The target was holo-ACP synthase from Cellulomonadaceae.

Target sequence: MLVRPDTERSGAPAAPIRSGTGFGSLAVGVDVVAITRFEHLCALRGADLVARVFTPHEVATCRGDTARLAARFAAKEAVAKALGSGIGQVSWREIEVRTGVAGGPGLLLTGAARDRARAAGLEDWAVSLSHDADRAVAVVIARTSASHLGGREETP

Starting nanobody, numbered sequentially along the chain: QVQLQESGGGLVQPGGSLRLSCSASGSISGFLTVGWYRQALGKQRELVANIFGERVTAYIDSVKGRFTISRDNAKNMVYLQMNSLKPEDTAVYFCNARRPRGSPGGPNRDYWGQGTQVTVSS

Structure prediction before any mutation:
Amino acid sequence: MLVRPDTERSGAPAAPIRSGTGFGSLAVGVDVVAITRFEHLCALRGADLVARVFTPHEVATCRGDTARLAARFAAKEAVAKALGSGIGQVSWREIEVRTGVAGGPGLLLTGAARDRARAAGLEDWAVSLSHDADRAVAVVIARTSASHLGGREETP
Amino acid sequence: QVQLQESGGGLVQPGGSLRLSCSASGSISGFLTVGWYRQALGKQRELVANIFGERVTAYIDSVKGRFTISRDNAKNMVYLQMNSLKPEDTAVYFCNARRPRGSPGGPNRDYWGQGTQVTVSS
Repeated sequence: MLVRPDTERSGAPAAPIRSGTGFGSLAVGVDVVAITRFEHLCALRGADLVARVFTPHEVATCRGDTARLAARFAAKEAVAKALGSGIGQVSWREIEVRTGVAGGPGLLLTGAARDRARAAGLEDWAVSLSHDADRAVAVVIARTSASHLGGREETP
Repeated sequence: QVQLQESGGGLVQPGGSLRLSCSASGSISGFLTVGWYRQALGKQRELVANIFGERVTAYIDSVKGRFTISRDNAKNMVYLQMNSLKPEDTAVYFCNARRPRGSPGGPNRDYWGQGTQVTVSS
């Protein structure tokens, strides 16, 4: 429940304040990755980094195109931002970019990432990816579930 | 400048095995990806298998479980072990290696071999 932003109300319960990663019935995340830096990191630490971050399907789909892999890396970070949790609390591979029904990119959340999304009331994830010469970007959006919209919660 | 040379192709019966080798003229340590592609007559070149980040392997579905890619950086070699070969695997097989962006040698980051023919016929 949102109350007036008026600070003159002494002792009134604080209204929840939504971050830039949440807006009404939506949660949003965005991330940008420098492709040159990403490629150097992969070349320097690639065996452990790439295996830890990407599923075999993601690697095969990108066919060695690191701009496309960097965009998927950005998507995983964008989901973590939308969840408000950072990646360290979920596995990178639990946030997978797959080909959607219409042929564009989609998101598949599994394991801890799925559990955290459910706990946050977030569902129906969408993603958009783009890149240019040296930047890859991902934007993700999720809907707040009906059960979370129906309740009134006070956040700390 | 790195040159790649494939070997190990040939004629084999269905169910047989071949091991392809790719020799690099210089160090392949520090390459972003190494891999094998194939091109059947009248078809576009397609990925078969690659190694990303030294050890992360990927395979197309049609060869998964039958083919194994590996590399030996000390010998500057990339290998493709092909088991349970089928007529559908008939193609010219190409070795590929790709450097990270900003690497010496100009904008062309992809290095290709000349290809080796694999023919699987009954």

Every structure and every effect on binding described here came from computation, not from experiment.

## Variant 1: Asn50→Thr + Arg101→His

The binder's Asn50 sat in CDR2 and Arg101 in CDR3. Neither had known partners, because the starting design, the first incumbent, could not be placed reliably on the target. In silico, the variant's affinity declined relative to the incumbent. Its placement was also uncertain, so no contact explained the drop.

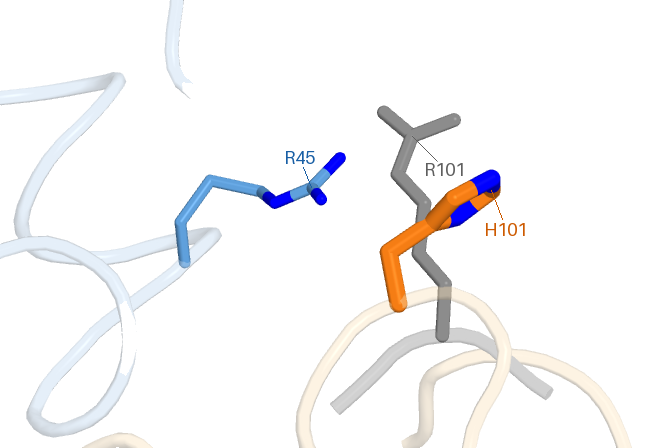
Arg101→His near target Arg45, with the old binder overlaid on the new pose, the old side chain gray, the new one orange and the target blue. In every panel, a dashed line is a polar contact in that particular model; the description keeps to bonds found in a majority of the models.

## Variant 2: Val56→Asp + Arg98→Leu

These substitutions put a charge in place of a hydrophobic CDR2 residue and did the reverse in CDR3. Against the target, this form was predicted to perform worse than the incumbent. No dependable structure emerged to show which substitution mattered.

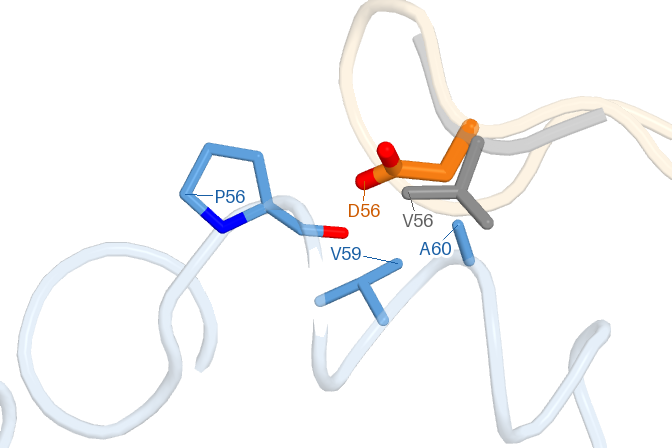
Val56→Asp with target Pro56, Val59 and Ala60, the old binder overlaid on the new pose.

## Variant 3: Gly30→Phe + Arg55→Phe

Aromatic rings replaced a flexible CDR1 glycine and a charged CDR2 arginine. The variant was predicted to bind the target less well than the incumbent. Its position remained unsettled, and extra hydrophobic surface was apparently not enough to anchor it.

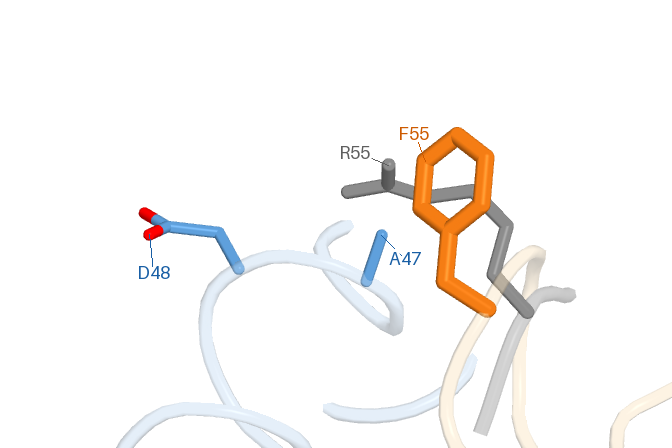
Arg55→Phe with target Ala47 and Asp48.

## Variant 4: Glu54→Ile + Arg109→Tyr

An acid in CDR2 and a base in CDR3 both gave way to uncharged side chains. With this pair in the binder, computed affinity for the target fell. The model was too uncertain to supply a reason.

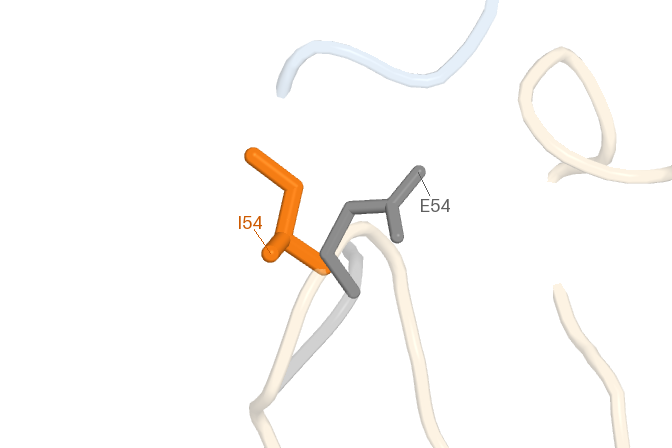
Glu54→Ile, the old binder overlaid on the new pose, with no target residue near enough to draw.

## Variant 5: Gly30→Leu + Arg55→Gly

Here CDR1 gained a branched hydrophobic side chain, while CDR2 gave up a long, charged one. Modelled binding deteriorated. Losing Arg55 was a possible cause shared with variant 3, but both variants also replaced Gly30, and neither had a trustworthy pose.

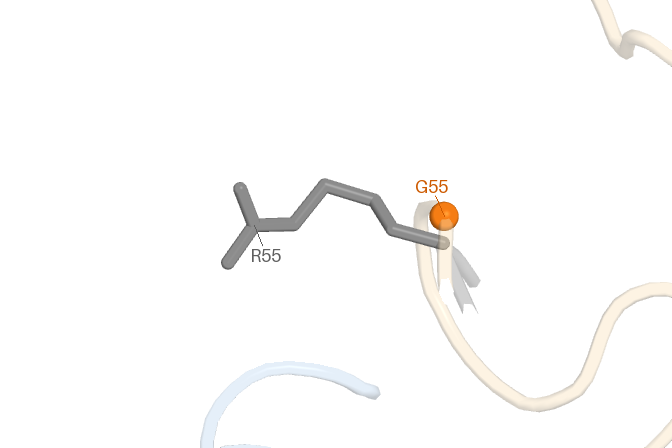
Arg55→Gly, the old binder overlaid on the new pose, with no target residue within drawing range.

## Variant 6: Phe52→Ser + Arg101→Tyr

This pair removed an aromatic ring from CDR2 and put one in place of a CDR3 arginine. Computed affinity came out below the incumbent's. Either the lost ring or the lost charge could have mattered, but there were no reliable contacts to judge by.

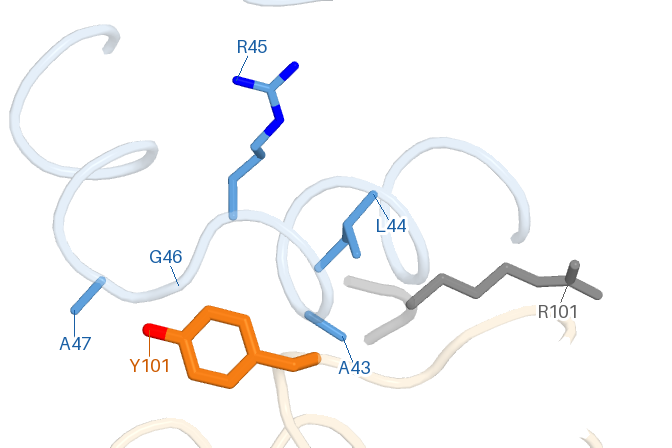
Arg101→Tyr with target Ala43, Leu44, Arg45, Gly46 and Ala47, the old binder overlaid on the new pose.

## Variant 7: Phe52→Trp + Arg55→Trp

Two tryptophans entered CDR2, enlarging one ring and replacing a positive charge. This form was expected to perform worse against the target than the incumbent. The loop may have tolerated the bulk poorly, though the model was too doubtful to show that.

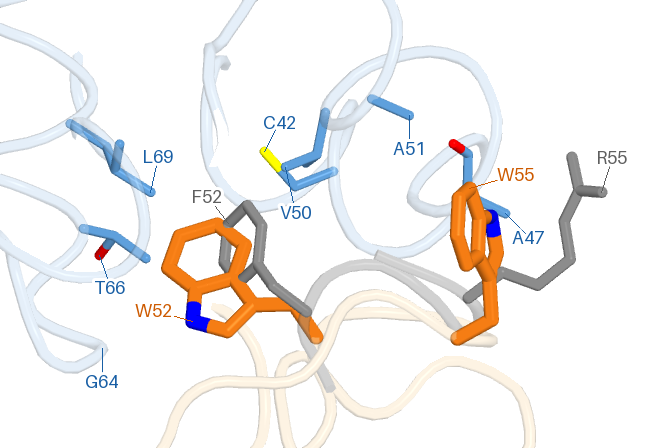
Phe52→Trp + Arg55→Trp with target Cys42, Ala47, Val50, Ala51, Gly64, Thr66 and Leu69.

## Variant 8: Ala58→Tyr + Arg109→Met

A small CDR2 residue became a large aromatic one, and a CDR3 arginine became a neutral, flexible methionine. The variant bound the target more weakly in the prediction. Again no clear binding mode appeared, and the starting design remained the incumbent.

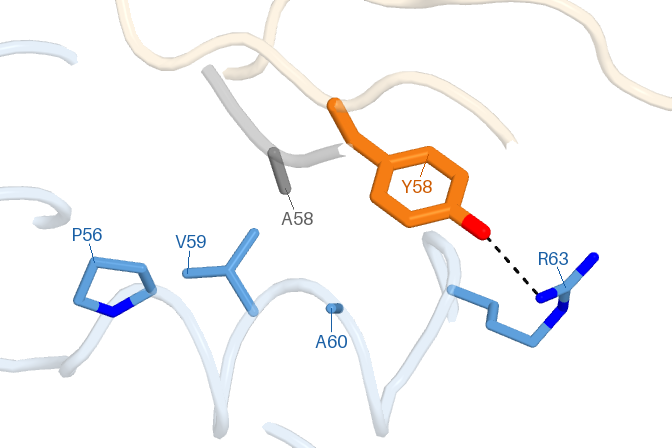
Ala58→Tyr with target Pro56, Val59, Ala60 and Arg63.

## Variant 9: Glu54→Ser + Arg98→Lys

The CDR2 glutamate shrank to a small polar residue, while the CDR3 substitution conserved a positive charge. With these in the binder, predicted affinity held at about the incumbent's level.

This time the contacts could be read. Binder Ser54 formed a hydrogen bond to target Asp48, and Lys98 had no consistent partner. A hydroxyl suits a neighbouring carboxylate, but the pair brought no net gain and was not carried forward.

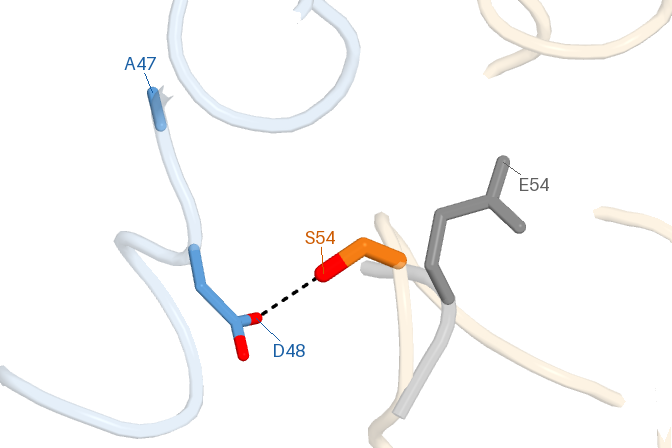
Glu54→Ser with target Ala47 and Asp48.

## Variant 10: Leu32→Gly + Phe52→Trp

These substitutions stripped a hydrophobic side chain from CDR1 and enlarged the ring in CDR2. Predicted binding deteriorated, and the variant found no convincing position on the target. It may have missed the leucine's packing surface or lacked room for the indole.

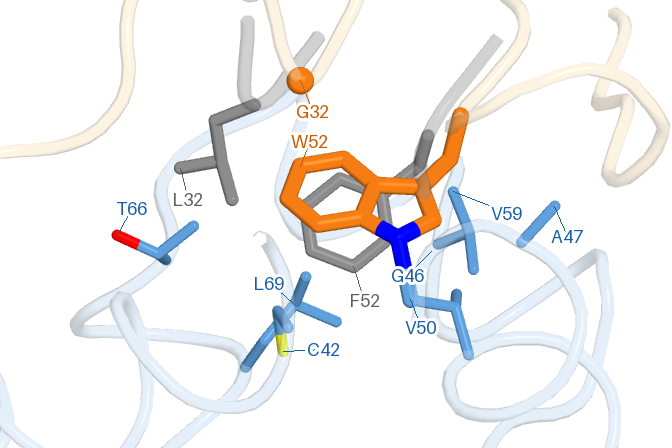
Leu32→Gly + Phe52→Trp with target Cys42, Gly46, Ala47, Val50, Val59, Thr66 and Leu69.

## Variant 11: Glu54→Asp + Ser103→Glu

The CDR2 acid was shortened by one methylene, and CDR3 gained a negative charge. In silico, affinity improved over the starting design, and this variant became the incumbent.

Binder Asp54 only grazed target Gly46 and Ala47, and Glu103 made no persistent contact, so their own interactions did not explain the gain. The new incumbent did, however, have a pose clear enough to show what its other residues touched.

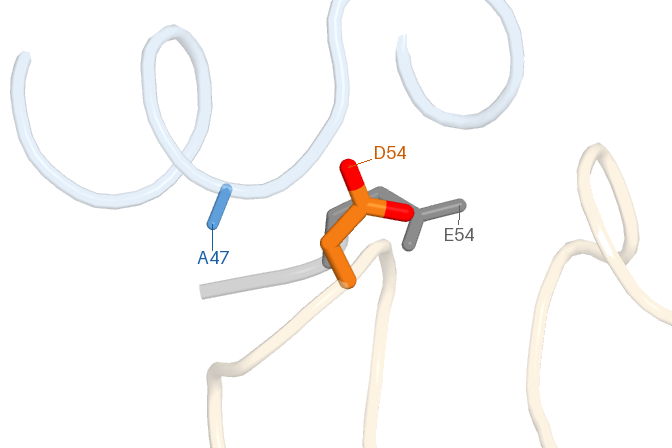
Glu54→Asp with target Ala47.

## Variant 12: Arg55→Pro + Ala58→Gly

In the incumbent's CDR2, Arg55 rested against target Ala47 and formed a salt bridge with target Asp48, while Ala58 lay against target Arg63. The substituted form was predicted to perform worse than the incumbent.

Its placement became uncertain. Proline cannot make the salt bridge, glycine has no methyl group to pack, and both alter backbone preferences, so any of these could have contributed.

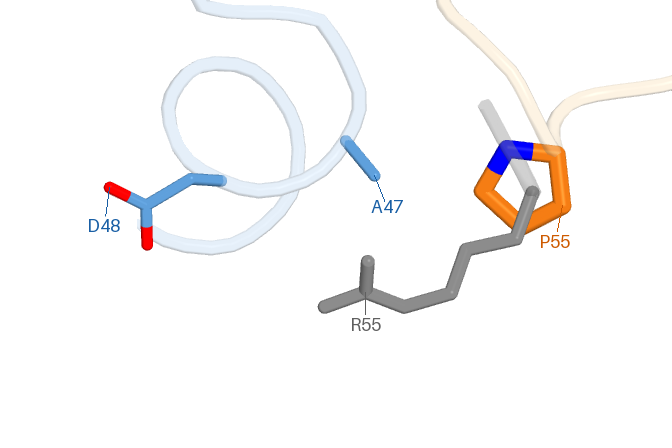
Arg55→Pro with target Ala47 and Asp48.

## Variant 13: Pro100→Asn + Arg101→Val

In CDR3, Pro100 lay against Glu39, His40 and Ala43 of a target helix. Binder Arg101 ran along target Ile35, Thr36 and Glu39, formed a salt bridge with Glu39 and hydrogen-bonded to the backbone of target Ala133. Its own backbone made hydrogen bonds to Glu39 and His40. The variant was predicted to bind far worse than the incumbent.

No reliable pose survived. Valine has neither arginine's reach nor its charge, and asparagine lacks proline's rigid, nonpolar ring. The pair probably dismantled an anchor, although the two effects could not be separated.

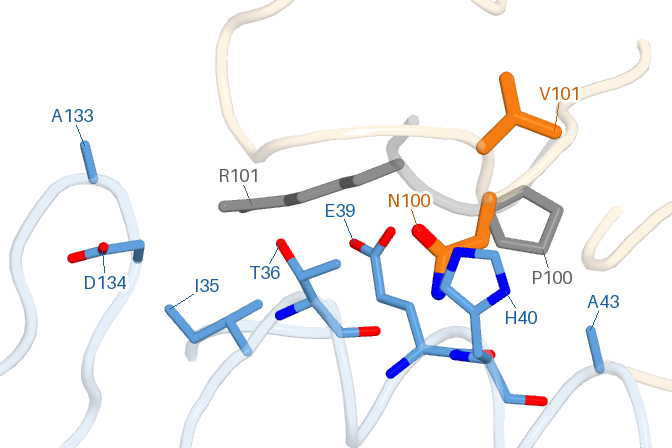
Pro100→Asn + Arg101→Val overlaid on the earlier design's pose, with target Ile35, Thr36, Glu39, His40, Ala43, Ala133 and Asp134.

## Variant 14: Phe52→Tyr + Ala58→Asn

In CDR2, Phe52 sat on a largely nonpolar patch formed by target Cys42, Val50, Thr66 and Leu69, and Ala58 touched target Arg63. With both substitutions in the binder, computed affinity rose sharply, and the variant became the incumbent.

Tyr52 still packed against target Val50, Thr66 and Leu69, but exchanged Cys42 for Val59, which binder Asn58 also met. Nearby, binder Arg55 and Val56 both left target Ala47, and Val56 picked up target Ala51. CDR2 seemed to have settled into a better fit on the hydrophobic surface, though neither substitution could be credited alone.

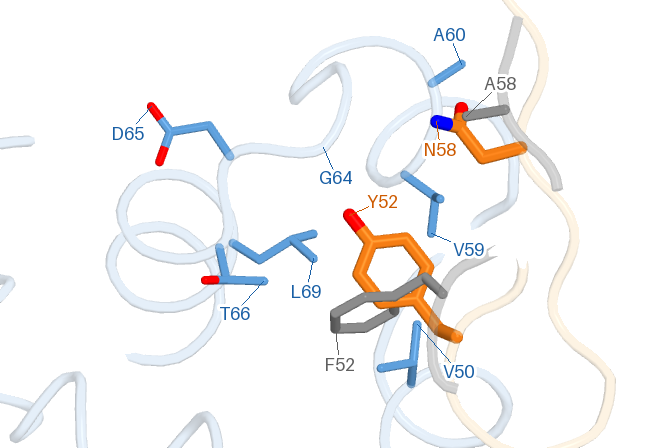
Phe52→Tyr + Ala58→Asn with target Val50, Val59, Ala60, Gly64, Asp65, Thr66 and Leu69.

## Variant 15: Asn58→Ser + Asn108→Lys

Asn58 in CDR2 leaned on target Val59, whereas Asn108 in CDR3 had no stable contact with the target. Modelled binding improved after these substitutions, and both passed into a new incumbent.

Ser58 only brushed target Val59 and Ala60, and Lys108 found no steady partner, but the binder's framework Leu47 now packed against target Arg63. The smaller serine may have let the framework approach, although a longer-range effect of the added charge was also possible.

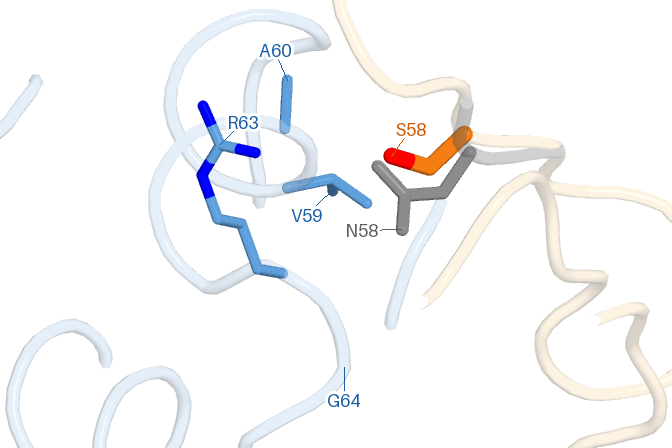
Asn58→Ser with target Val59, Ala60, Arg63 and Gly64.

## Variant 16: Gly30→Pro + Arg101→Trp

Gly30 in CDR1 made glancing contact with target Ala43 and Arg45. Binder Arg101 had the packing and hydrogen bonds described earlier, now with salt bridges to both Glu39 and Asp134 of the target. In silico, the variant's affinity fell far below the incumbent's.

The binder could no longer be placed with confidence. Tryptophan offers bulk but cannot pair with those acids as arginine did, which was a likely cause. Proline may also have distorted CDR1.

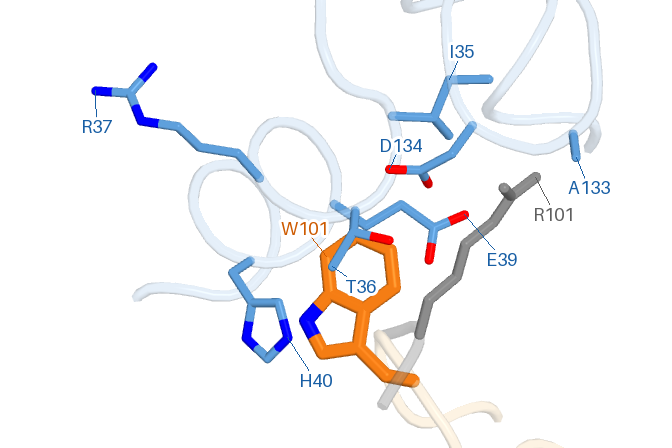
Arg101→Trp overlaid on the earlier design's pose, with target Ile35, Thr36, Arg37, Glu39, His40, Ala133 and Asp134.

## What the predictions favored

The best design overall was variant 15: QVQLQESGGGLVQPGGSLRLSCSASGSISGFLTVGWYRQALGKQRELVANIYGDRVTSYIDSVKGRFTISRDNAKNMVYLQMNSLKPEDTAVYFCNARRPRGEPGGPKRDYWGQGTQVTVSS

Relative to the start it carried Phe52→Tyr + Glu54→Asp + Ala58→Ser + Ser103→Glu + Asn108→Lys. Its predicted binding was far better, and its interface was modelled with confidence.

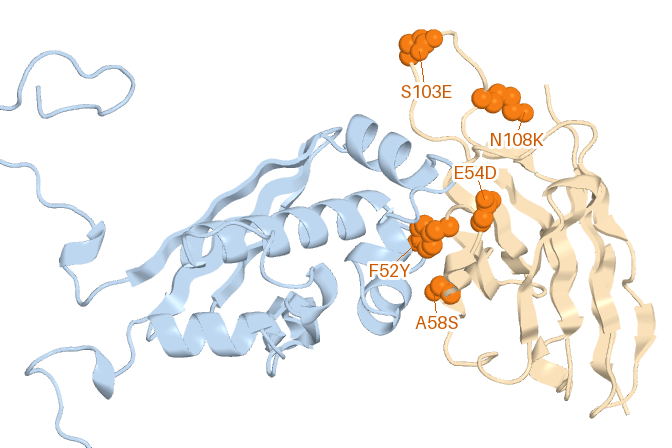
The whole final complex, with the target pale blue, the binder pale orange and the side chains that differ from the start as orange spheres.

In CDR3, the predictions favored a rigid ring and long, positively charged side chains facing an acidic part of the target. Pro100 sat on the helix bearing target Glu39, His40 and Ala43. Arg101 bridged target Glu39 and Asp134, and Arg109 also paired with Glu39. From CDR1, the hydrophobic Leu32 packed against target Glu39, Cys42 and Thr66.

In CDR2, they favored nonpolar packing with polar groups at its edge. Tyr52 laid its ring on target Val50, Val59 and Leu69 and hydrogen-bonded to the backbone of target Gly64. Binder Val56 covered target Val50, Ala51 and Val59, while Arg55 paired with target Asp48. Framework Leu47 extended the interface to target Arg63. Modest polar residues suited binder position 58, whereas Asp54, Glu103 and Lys108 accompanied gains without a clear structural role.

The predictions argued most strongly against replacing Arg101. Every variant that replaced Arg55, Arg109, Pro100, Val56, Leu32 or Gly30 also fared worse, as did those with serine or tryptophan at position 52, or glycine or tyrosine at 58. Because the substitutions always came in pairs, these warnings were firmest where repeated losses agreed with a modelled contact, as they did for the binder's Arg55 and Arg101.